The target was a YkuI C-terminal domain-containing protein from Halalkalibacter wakoensis, possibly represented here by a single domain.

Target sequence: MESQFTLTNELTTQLKQTMKTISPDDTFDEMIRKVATDCDRYAFRIYVCDAEGFQQSSNAEKSQDNKWVLIEEGRFKNWSWRPYFLENIVRMNIEKRGFLSDLYTDIERDERIRTYSYPITDNLFLFLDIPYNYLFEQEGLL

Its site combined a helix, bearing both hydrophobic and acidic side chains, with neighboring loops. Against this lay a 65-residue minibinder.

Starting binder sequence: MSKKKRKKLKRLLYEILRYYKKLRDKAQKKLKTVSPKGLEKLQEKISRLYREARKAYKRVVKENQ

A model of the two together, with the target as the first chain:
């Protein structure tokens, strides 16, 4: 069984590696496409917000055929009301590393998910939404 | 900054987190039962708690530099 600790370490390692491939000329949407490719096994939704909670990128979302698409609808909305936001942002500012949230209910999907948060800069943060069953399926249980 | 000052600063920041997380969790429980018309207002209340937490965080950091 993969633990939350192990998943957090895997995501941190992958994102450190992925960030080395991001050019200063990349838009946020180009950045999240690269993250989607590298984190395909982990995430189904990826986006960037500033420290005030305003989304700066589109959403990269996995479609039904497991291909990533960009959806602009969420851009410039404020997500600071999401359960993970307060805790993860404050912890990232203190510890200067990424954090995986506890399970919470995603209002849009009415499903339980976790969100991994990663500090890009002091004011920009990457978010990867991870399905509930990722950790559950690692055991081979139903 | 000295090791002792960094430890004190970290402790103060986690105290701020604990305080606002408690308030946020109380409001988050209401999200489970809120009507669709009340949803946006409750989300804004939670976002205001976040903004207050950030203001407190920034003040503590500035005062302990």
């Amino acid at each position: 069984m993969e633990s939350q600790f192990t998943l957090t370490n895997e995501l941190t390692t992958q994102l450190k590696q992925t960030m080395k491939t991001i050019s200063p000329d990349d838009t946020f949407d180009e950045m999240i496409r690269k993250v989607a490719t590298d984190c395909d096994r982990y995430a189904f939704r990826i986006y960037v917000c500033d420290a005030e909670g305003f989304q700066q990128s589109s959403n990269a979302e996995k479609s039904q055929d497991n291909k990533w698409v960009l959806i602009e609808e969420g851009r410039f909305k404020n997500w600071s009301w999401r359960p993970y936001f307060l805790e993860n942002i404050v912890r990232m500012n203190i510890e200067k590393r990424g954090f995986l949230s506890d399970l919470y209910t995603d209002i849009e999907r009415d499903e339980r998910i976790r969100t991994y948060s990663y500090p890009i800069t002091d004011n920009l943060f990457l978010f990867l939404d991870i399905p509930y069953n990722y950790l559950f399926e690692q055991e081979g249980l139903l | 900054m000295s090791k002792k000052k960094r430890k004190k600063l970290k402790r103060l920041l986690y105290e701020i987190l604990r305080y606002y997380k408690k308030l946020r969790d109380k409001a988050q429980k209401k999200l489970k039962t809120v009507s669709p018309k009340g949803l946006e207002k409750l989300q804004e209340k939670i976002s205001r708690l976040y903004r207050e937490a950030r203001k407190a965080y920034k003040r503590v950091v500035k005062e302990n530099q």

All structures and effects described here were predicted computationally, and none was checked by experiment.

On the binder's first helix, Lys10, Leu13 and Tyr14 gathered around target Ile94, Leu17 lay against target Leu86 and Val90, and Arg24 and Gln28 reached target Pro83. On the second helix, Gln43 and Ile46 met the target's loop residue Trp81, while Tyr50 rested against target Phe85, Leu86 and Ile89. This design was the first baseline, the running best against which each trial was judged.

The first trial, Q43F, was predicted to weaken binding greatly. Binder Gln43 had rested against target Trp81, but with phenylalanine there the binder could not be placed reliably. An aromatic ring can pair well with tryptophan, yet this position may have needed a more flexible, polar side chain.

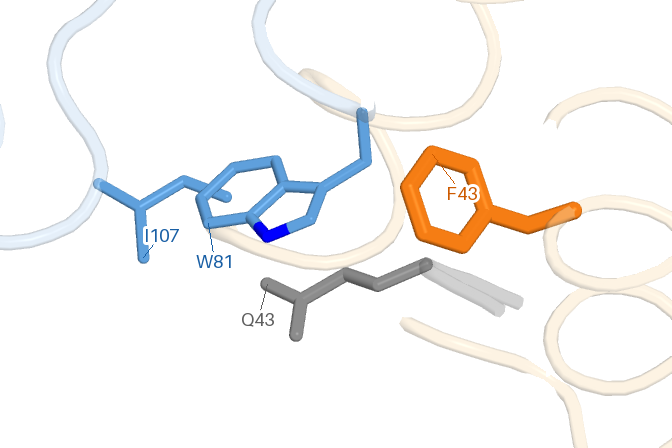
Q43F overlaid on the earlier pose, with the old side chain in gray, the new one in orange, and target Trp81 and Ile107 in blue. Only one of the repeated predictions is pictured each time, with dashes for its possible hydrogen bonds; the description keeps to bonds found in a majority of the models.

I46A was strongly disfavored by the calculation. Alanine still touched target Trp81, as isoleucine had, but binder Gln28 lost its hydrogen bond to that residue's backbone. Binder Leu39 gained contact with target Ile107, which apparently could not compensate for a smaller hydrophobic surface against the tryptophan.

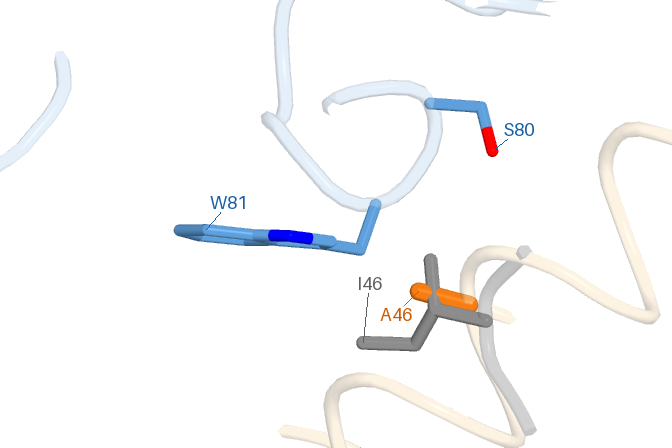
I46A beside target Ser80 and Trp81.

With Y57A, late in the second helix, predicted binding was essentially unchanged. The tyrosine had contacted target Val90 and Asn93 and hydrogen-bonded to the Asn93 backbone, whereas alanine found no stable partner. Those interactions seemed to contribute little on balance, though Tyr57 stayed in the baseline.

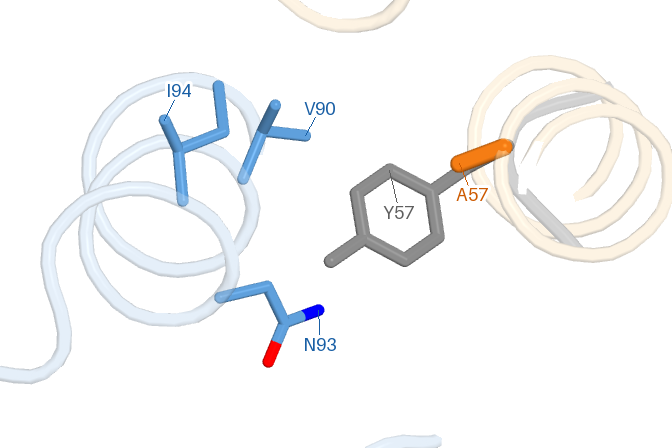
Y57A with target Val90, Asn93 and Ile94.

The combination L23K/L39R/Q43K came out ahead in the prediction and became the baseline. Binder Lys43 preserved the contact with target Trp81 and added a salt bridge to target Glu108. Binder position 23 remained out of steady contact, and position 39 still only grazed target Ile107. Elsewhere, binder Leu31 settled against Ile107, while binder Ser47 lost its hydrogen bond to the Trp81 backbone and binder Arg54 its salt bridge to target Glu52. Lysine plausibly suited position 43 by offering methylene groups to the ring and a positive tip to the carboxylate, but no substitution was tested alone.

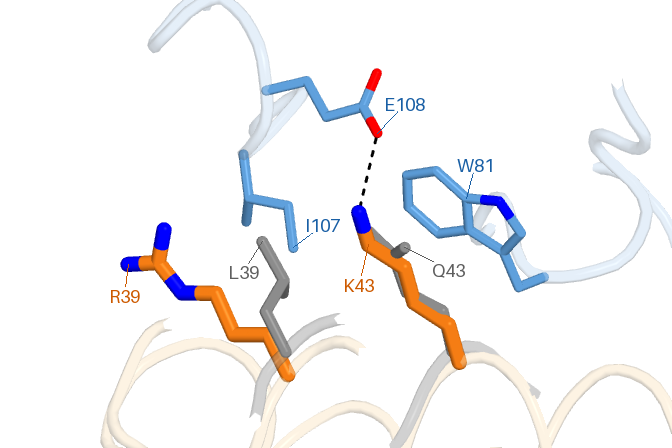
Q43K and L39R near target Trp81, Ile107 and Glu108.

R24A, in the first helix, was neither favored nor disfavored by the calculation. Arginine had lain against target Pro83 and Leu86, while alanine only brushed Leu86. Binder Tyr20 gained contact with that leucine as binder Leu17 lost it. The arginine appeared to add little at this nonpolar patch.

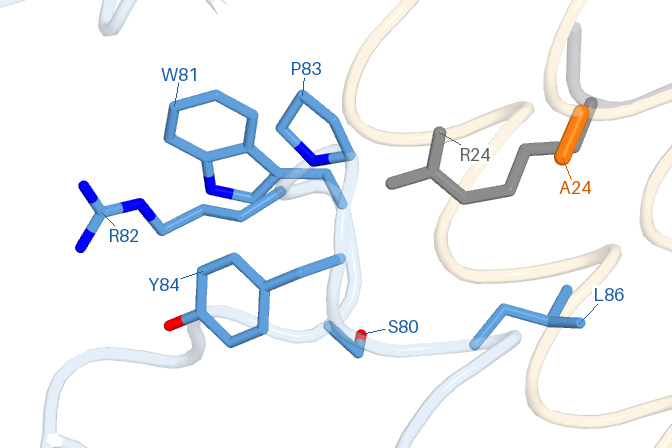
R24A with target residues including Pro83 and Leu86.

The charge reversal R54D left predicted binding about the same. Binder Arg54 had touched target Ala51, and aspartate made no lasting contact; target Leu86 meanwhile gained binder Ala53 as a neighbor and lost binder Leu17. A positive charge at position 54 seemed dispensable.

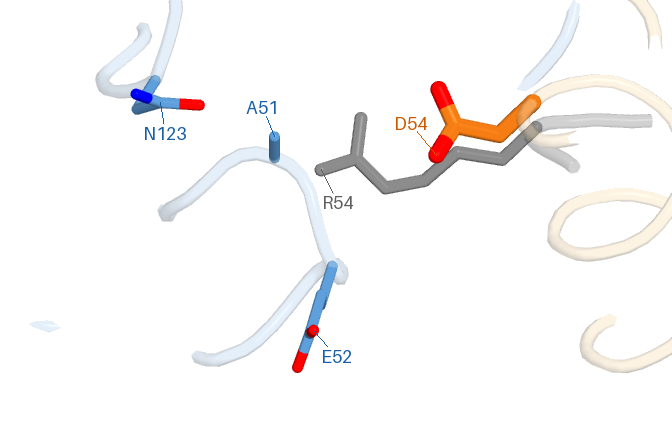
R54D near target Ala51, Glu52 and Asn123.

L31K was predicted to weaken binding. Leucine, in the first helix, had pressed against target Ile107, which lysine scarcely reached, and binder Gln28 lost contact with target Pro83. Gains elsewhere, including a salt bridge from binder Arg24 to target Glu87, did not offset the change, suggesting that Ile107 was better served by a nonpolar partner.

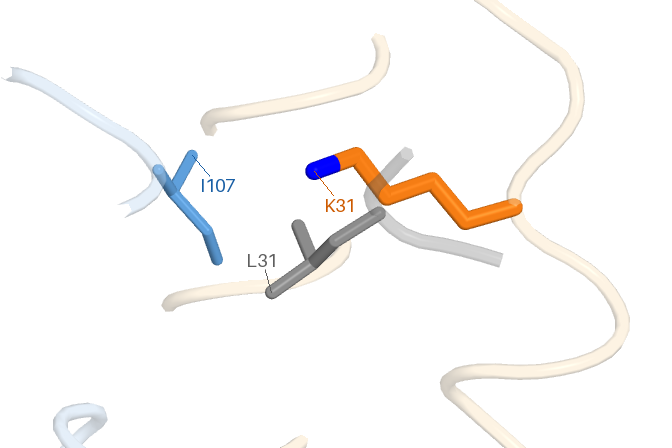
L31K beside target Ile107, with the old binder overlaid on the new pose.

Predicted binding was sharply reduced by I46P. Proline retained isoleucine's contact with target Trp81, so the contacts did not explain the loss. Its missing amide hydrogen and constrained backbone may have disturbed the second helix.

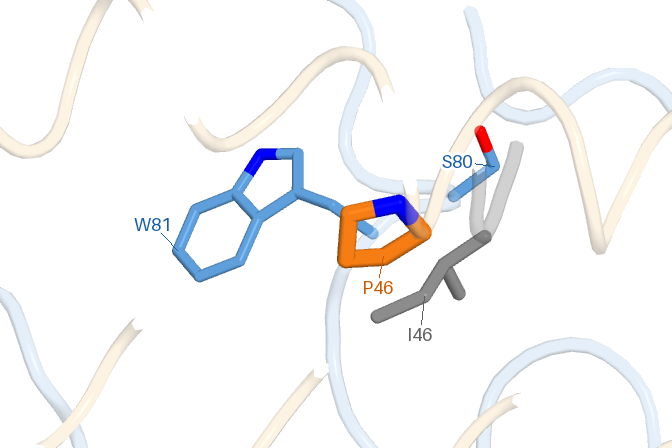
I46P beside target Ser80 and Trp81.

R24F was predicted to strengthen binding and was carried forward. Phenylalanine kept the contacts with target Pro83 and Leu86 and extended them to Arg82. Binder Lys21 also formed a salt bridge with target Glu87, binder Leu31 reached target Trp81, and binder Arg54 exchanged its contact with target Ala51 for a hydrogen bond to target Asn93. A broad, rigid ring probably covered the proline and leucine better than either arginine or alanine had.

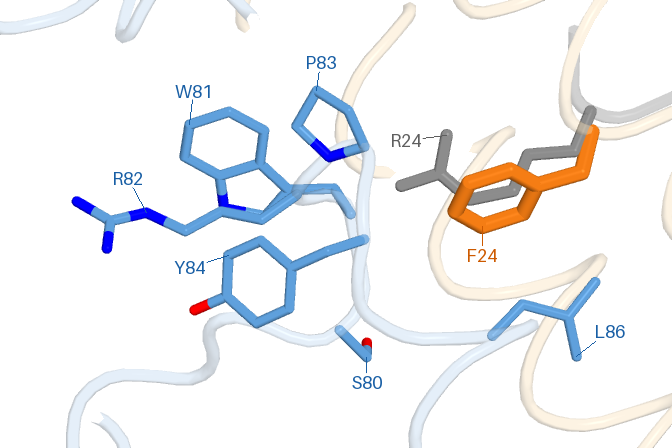
R24F with target residues including Arg82, Pro83 and Leu86.

L17K came out behind the new baseline in the prediction. Leucine had spanned target Leu86, Glu87 and Val90. Lysine gave up Leu86 and formed a salt bridge with Glu87, but binder Lys21 lost its own bridge to that residue, and binder Tyr57 lost contact with Val90. The new charge also lay near target Arg91. Hydrophobic contact seemed to have been sacrificed merely to replace one ion pair with another, at the risk of repulsion.

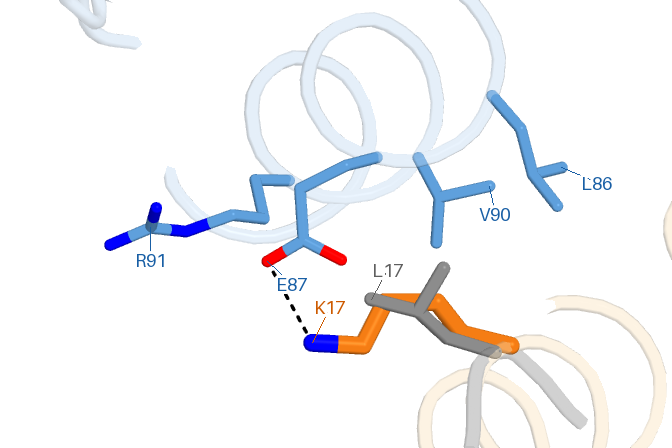
L17K among target Leu86, Glu87, Val90 and Arg91.

K7R made no appreciable difference to predicted binding. Neither side chain engaged the target steadily from this early position in the first helix. Binder Arg54 shifted from target Asn93 back to Ala51, and the baseline was retained.

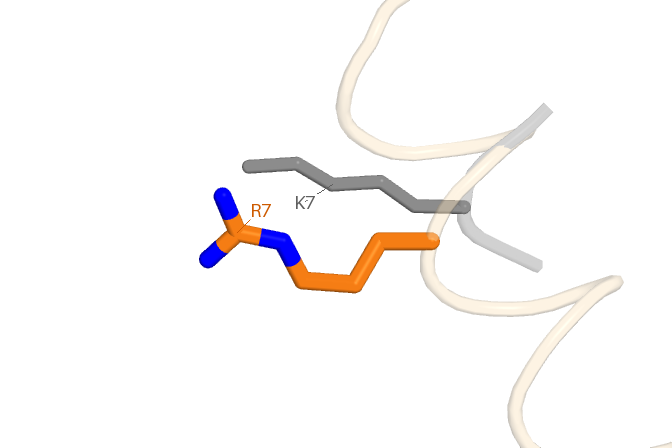
K7R, with no target residue close enough to be drawn.

The calculation disfavored L17F. Phenylalanine touched target Leu86, Glu87 and Val90 just as leucine had, and binder Arg54 again traded its hydrogen bond to target Asn93 for contact with Ala51. Since that trade had also accompanied K7R, the contacts offered no clear explanation. The ring may have fitted the helical surface less well than leucine.

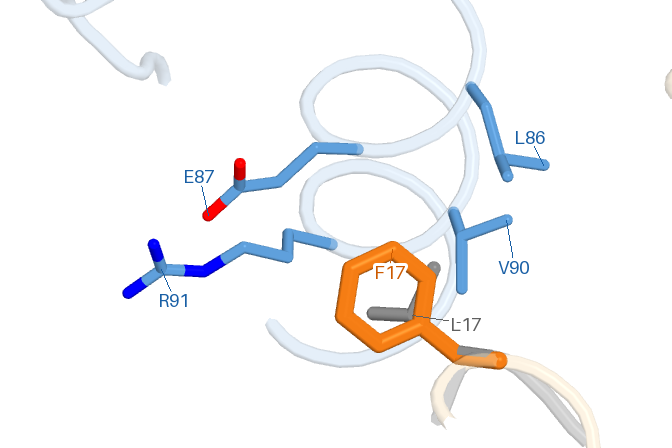
L17F among target Leu86, Glu87, Val90 and Arg91.

Y14K/L31Y/K43Y fell far behind in the prediction, and no reliable arrangement of the complex emerged. In the baseline, binder Tyr14 had touched target Ile94 and hydrogen-bonded to Glu95, binder Leu31 had met target Trp81 and Ile107, and binder Lys43 had lain along Trp81 while pairing with target Glu108. The result recalled Q43F, another aromatic residue at position 43, but could not be assigned to any one substitution.

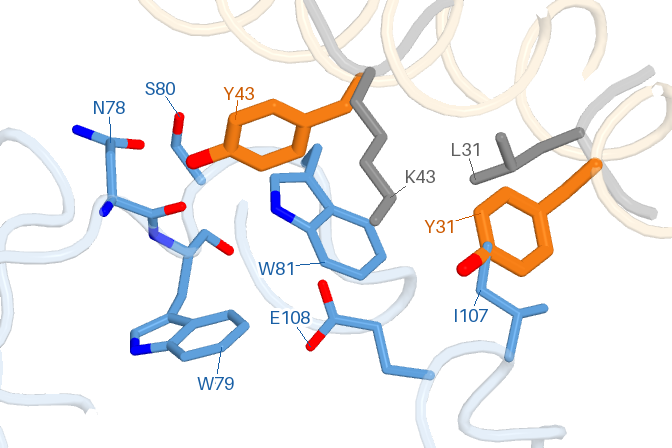
K43Y and L31Y overlaid on the earlier pose, with target residues including Trp81, Ile107 and Glu108.

L31V came out level with the baseline in the prediction and was not adopted. The shorter valine lost target Trp81 but held Ile107, and binder Glu40 no longer sat close to the like charge of target Glu108. Taken with L31K, this suggested that nonpolar contact with Ile107 mattered more than side-chain length.

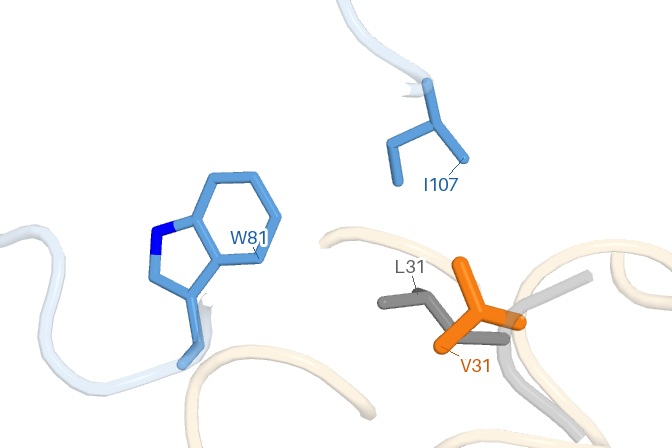
L31V with target Trp81 and Ile107.

Predicted binding was improved by R54M, which entered the baseline. In place of arginine's hydrogen bond to target Asn93, methionine lay against target Ile89, and binder Tyr57 gained contact with target Ile94. Because aspartate had earlier removed the positive charge without benefit, the gain probably came from added hydrophobic contact with the target helix.

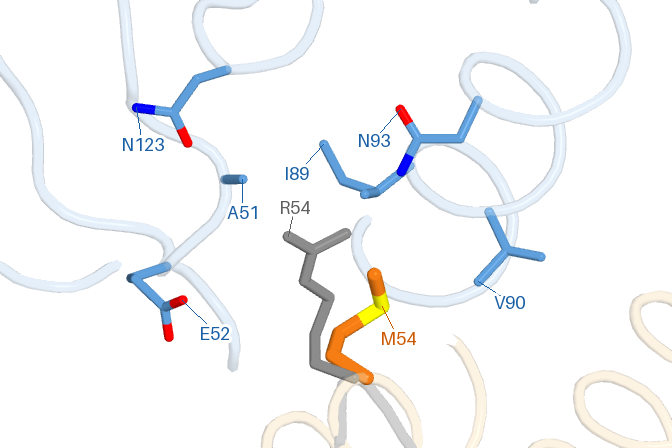
R54M with target residues including Ala51, Ile89 and Asn93.

After F24Y, predicted binding was about the same, and phenylalanine was kept. Tyrosine still covered target Pro83 and Leu86, and it replaced packing against target Arg82 with hydrogen bonds to the backbone of Ser80 and Arg82. Such bonds may only have repaid the cost of taking the polar groups out of water.

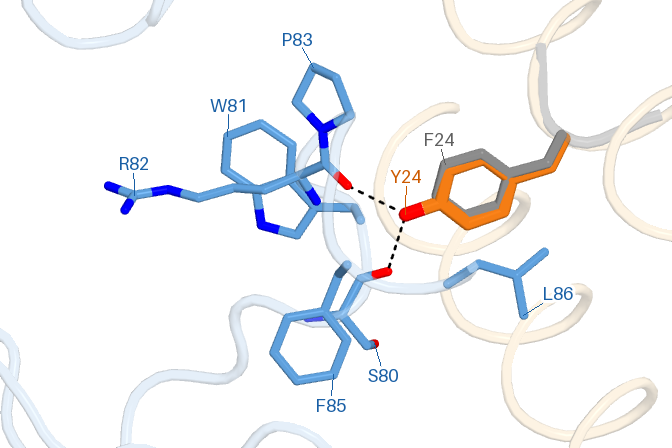
F24Y with target residues including Ser80, Arg82, Pro83 and Leu86.

L17Y was predicted to weaken binding severely. Tyrosine kept leucine's target neighbors, Leu86, Glu87 and Val90, but the surrounding interface frayed. Binder Lys21 lost its salt bridge to Glu87, binder Phe24 its contact with target Arg82, and binder Tyr57 its contact with Val90. As with phenylalanine, the ring was probably a poor fit, and the hydroxyl may have added to the disturbance.

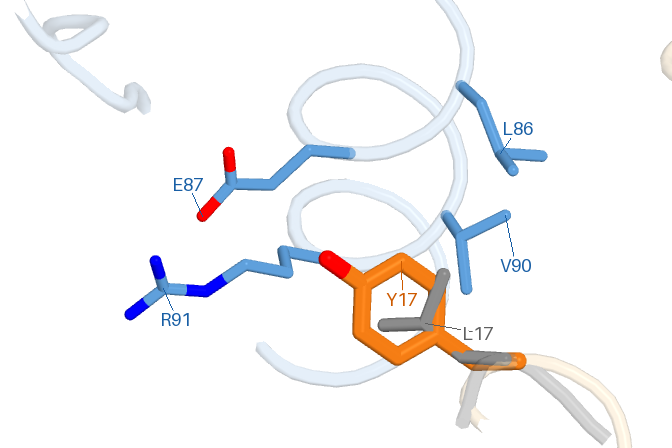
L17Y among target Leu86, Glu87, Val90 and Arg91.

The best design overall carried L23K/R24F/L39R/Q43K/R54M. It came out far ahead of the starting binder in the prediction, with a confidently modelled interface.

Final binder sequence: MSKKKRKKLKRLLYEILRYYKKKFDKAQKKLKTVSPKGREKLKEKISRLYREAMKAYKRVVKENQ

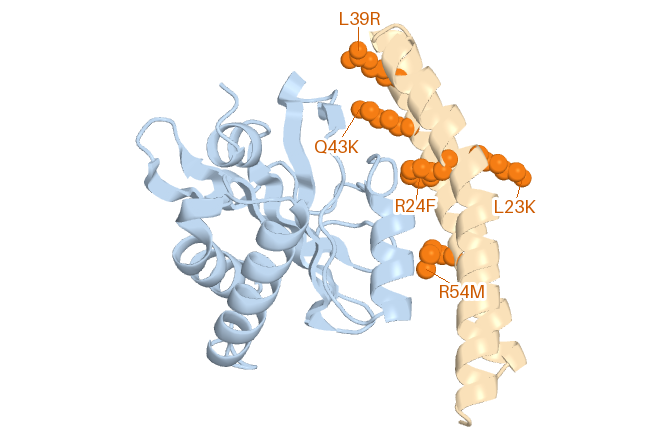
The final complex, with the target in pale blue, the binder in pale orange and the side chains that differ from the start as orange spheres.

Along the target helix, the predictions favored nonpolar side chains of suitable shape. Binder position 17 did best with leucine against target Leu86 and Val90, position 54 with methionine against target Ile89, and position 24 with phenylalanine or tyrosine over target Pro83 and Leu86. At the loops, they favored binder Ile46 against target Trp81, leucine or valine at position 31 against target Ile107, and, within a combined substitution, binder Lys43 linking Trp81 to target Glu108. Binder Tyr50 and the group of Lys10, Leu13 and Tyr14 remained in the interface, though none was varied alone. Positions 7 and 57 tolerated the changes tried.

The predictions argued against lysine at binder positions 17 and 31, aromatic rings at 17 and 43, and alanine or proline at 46. A new hydrogen bond or salt bridge did not by itself ensure better predicted binding. The favored designs extended hydrophobic contact with the target while placing lysines within reach of its Glu87, Glu95 and Glu108.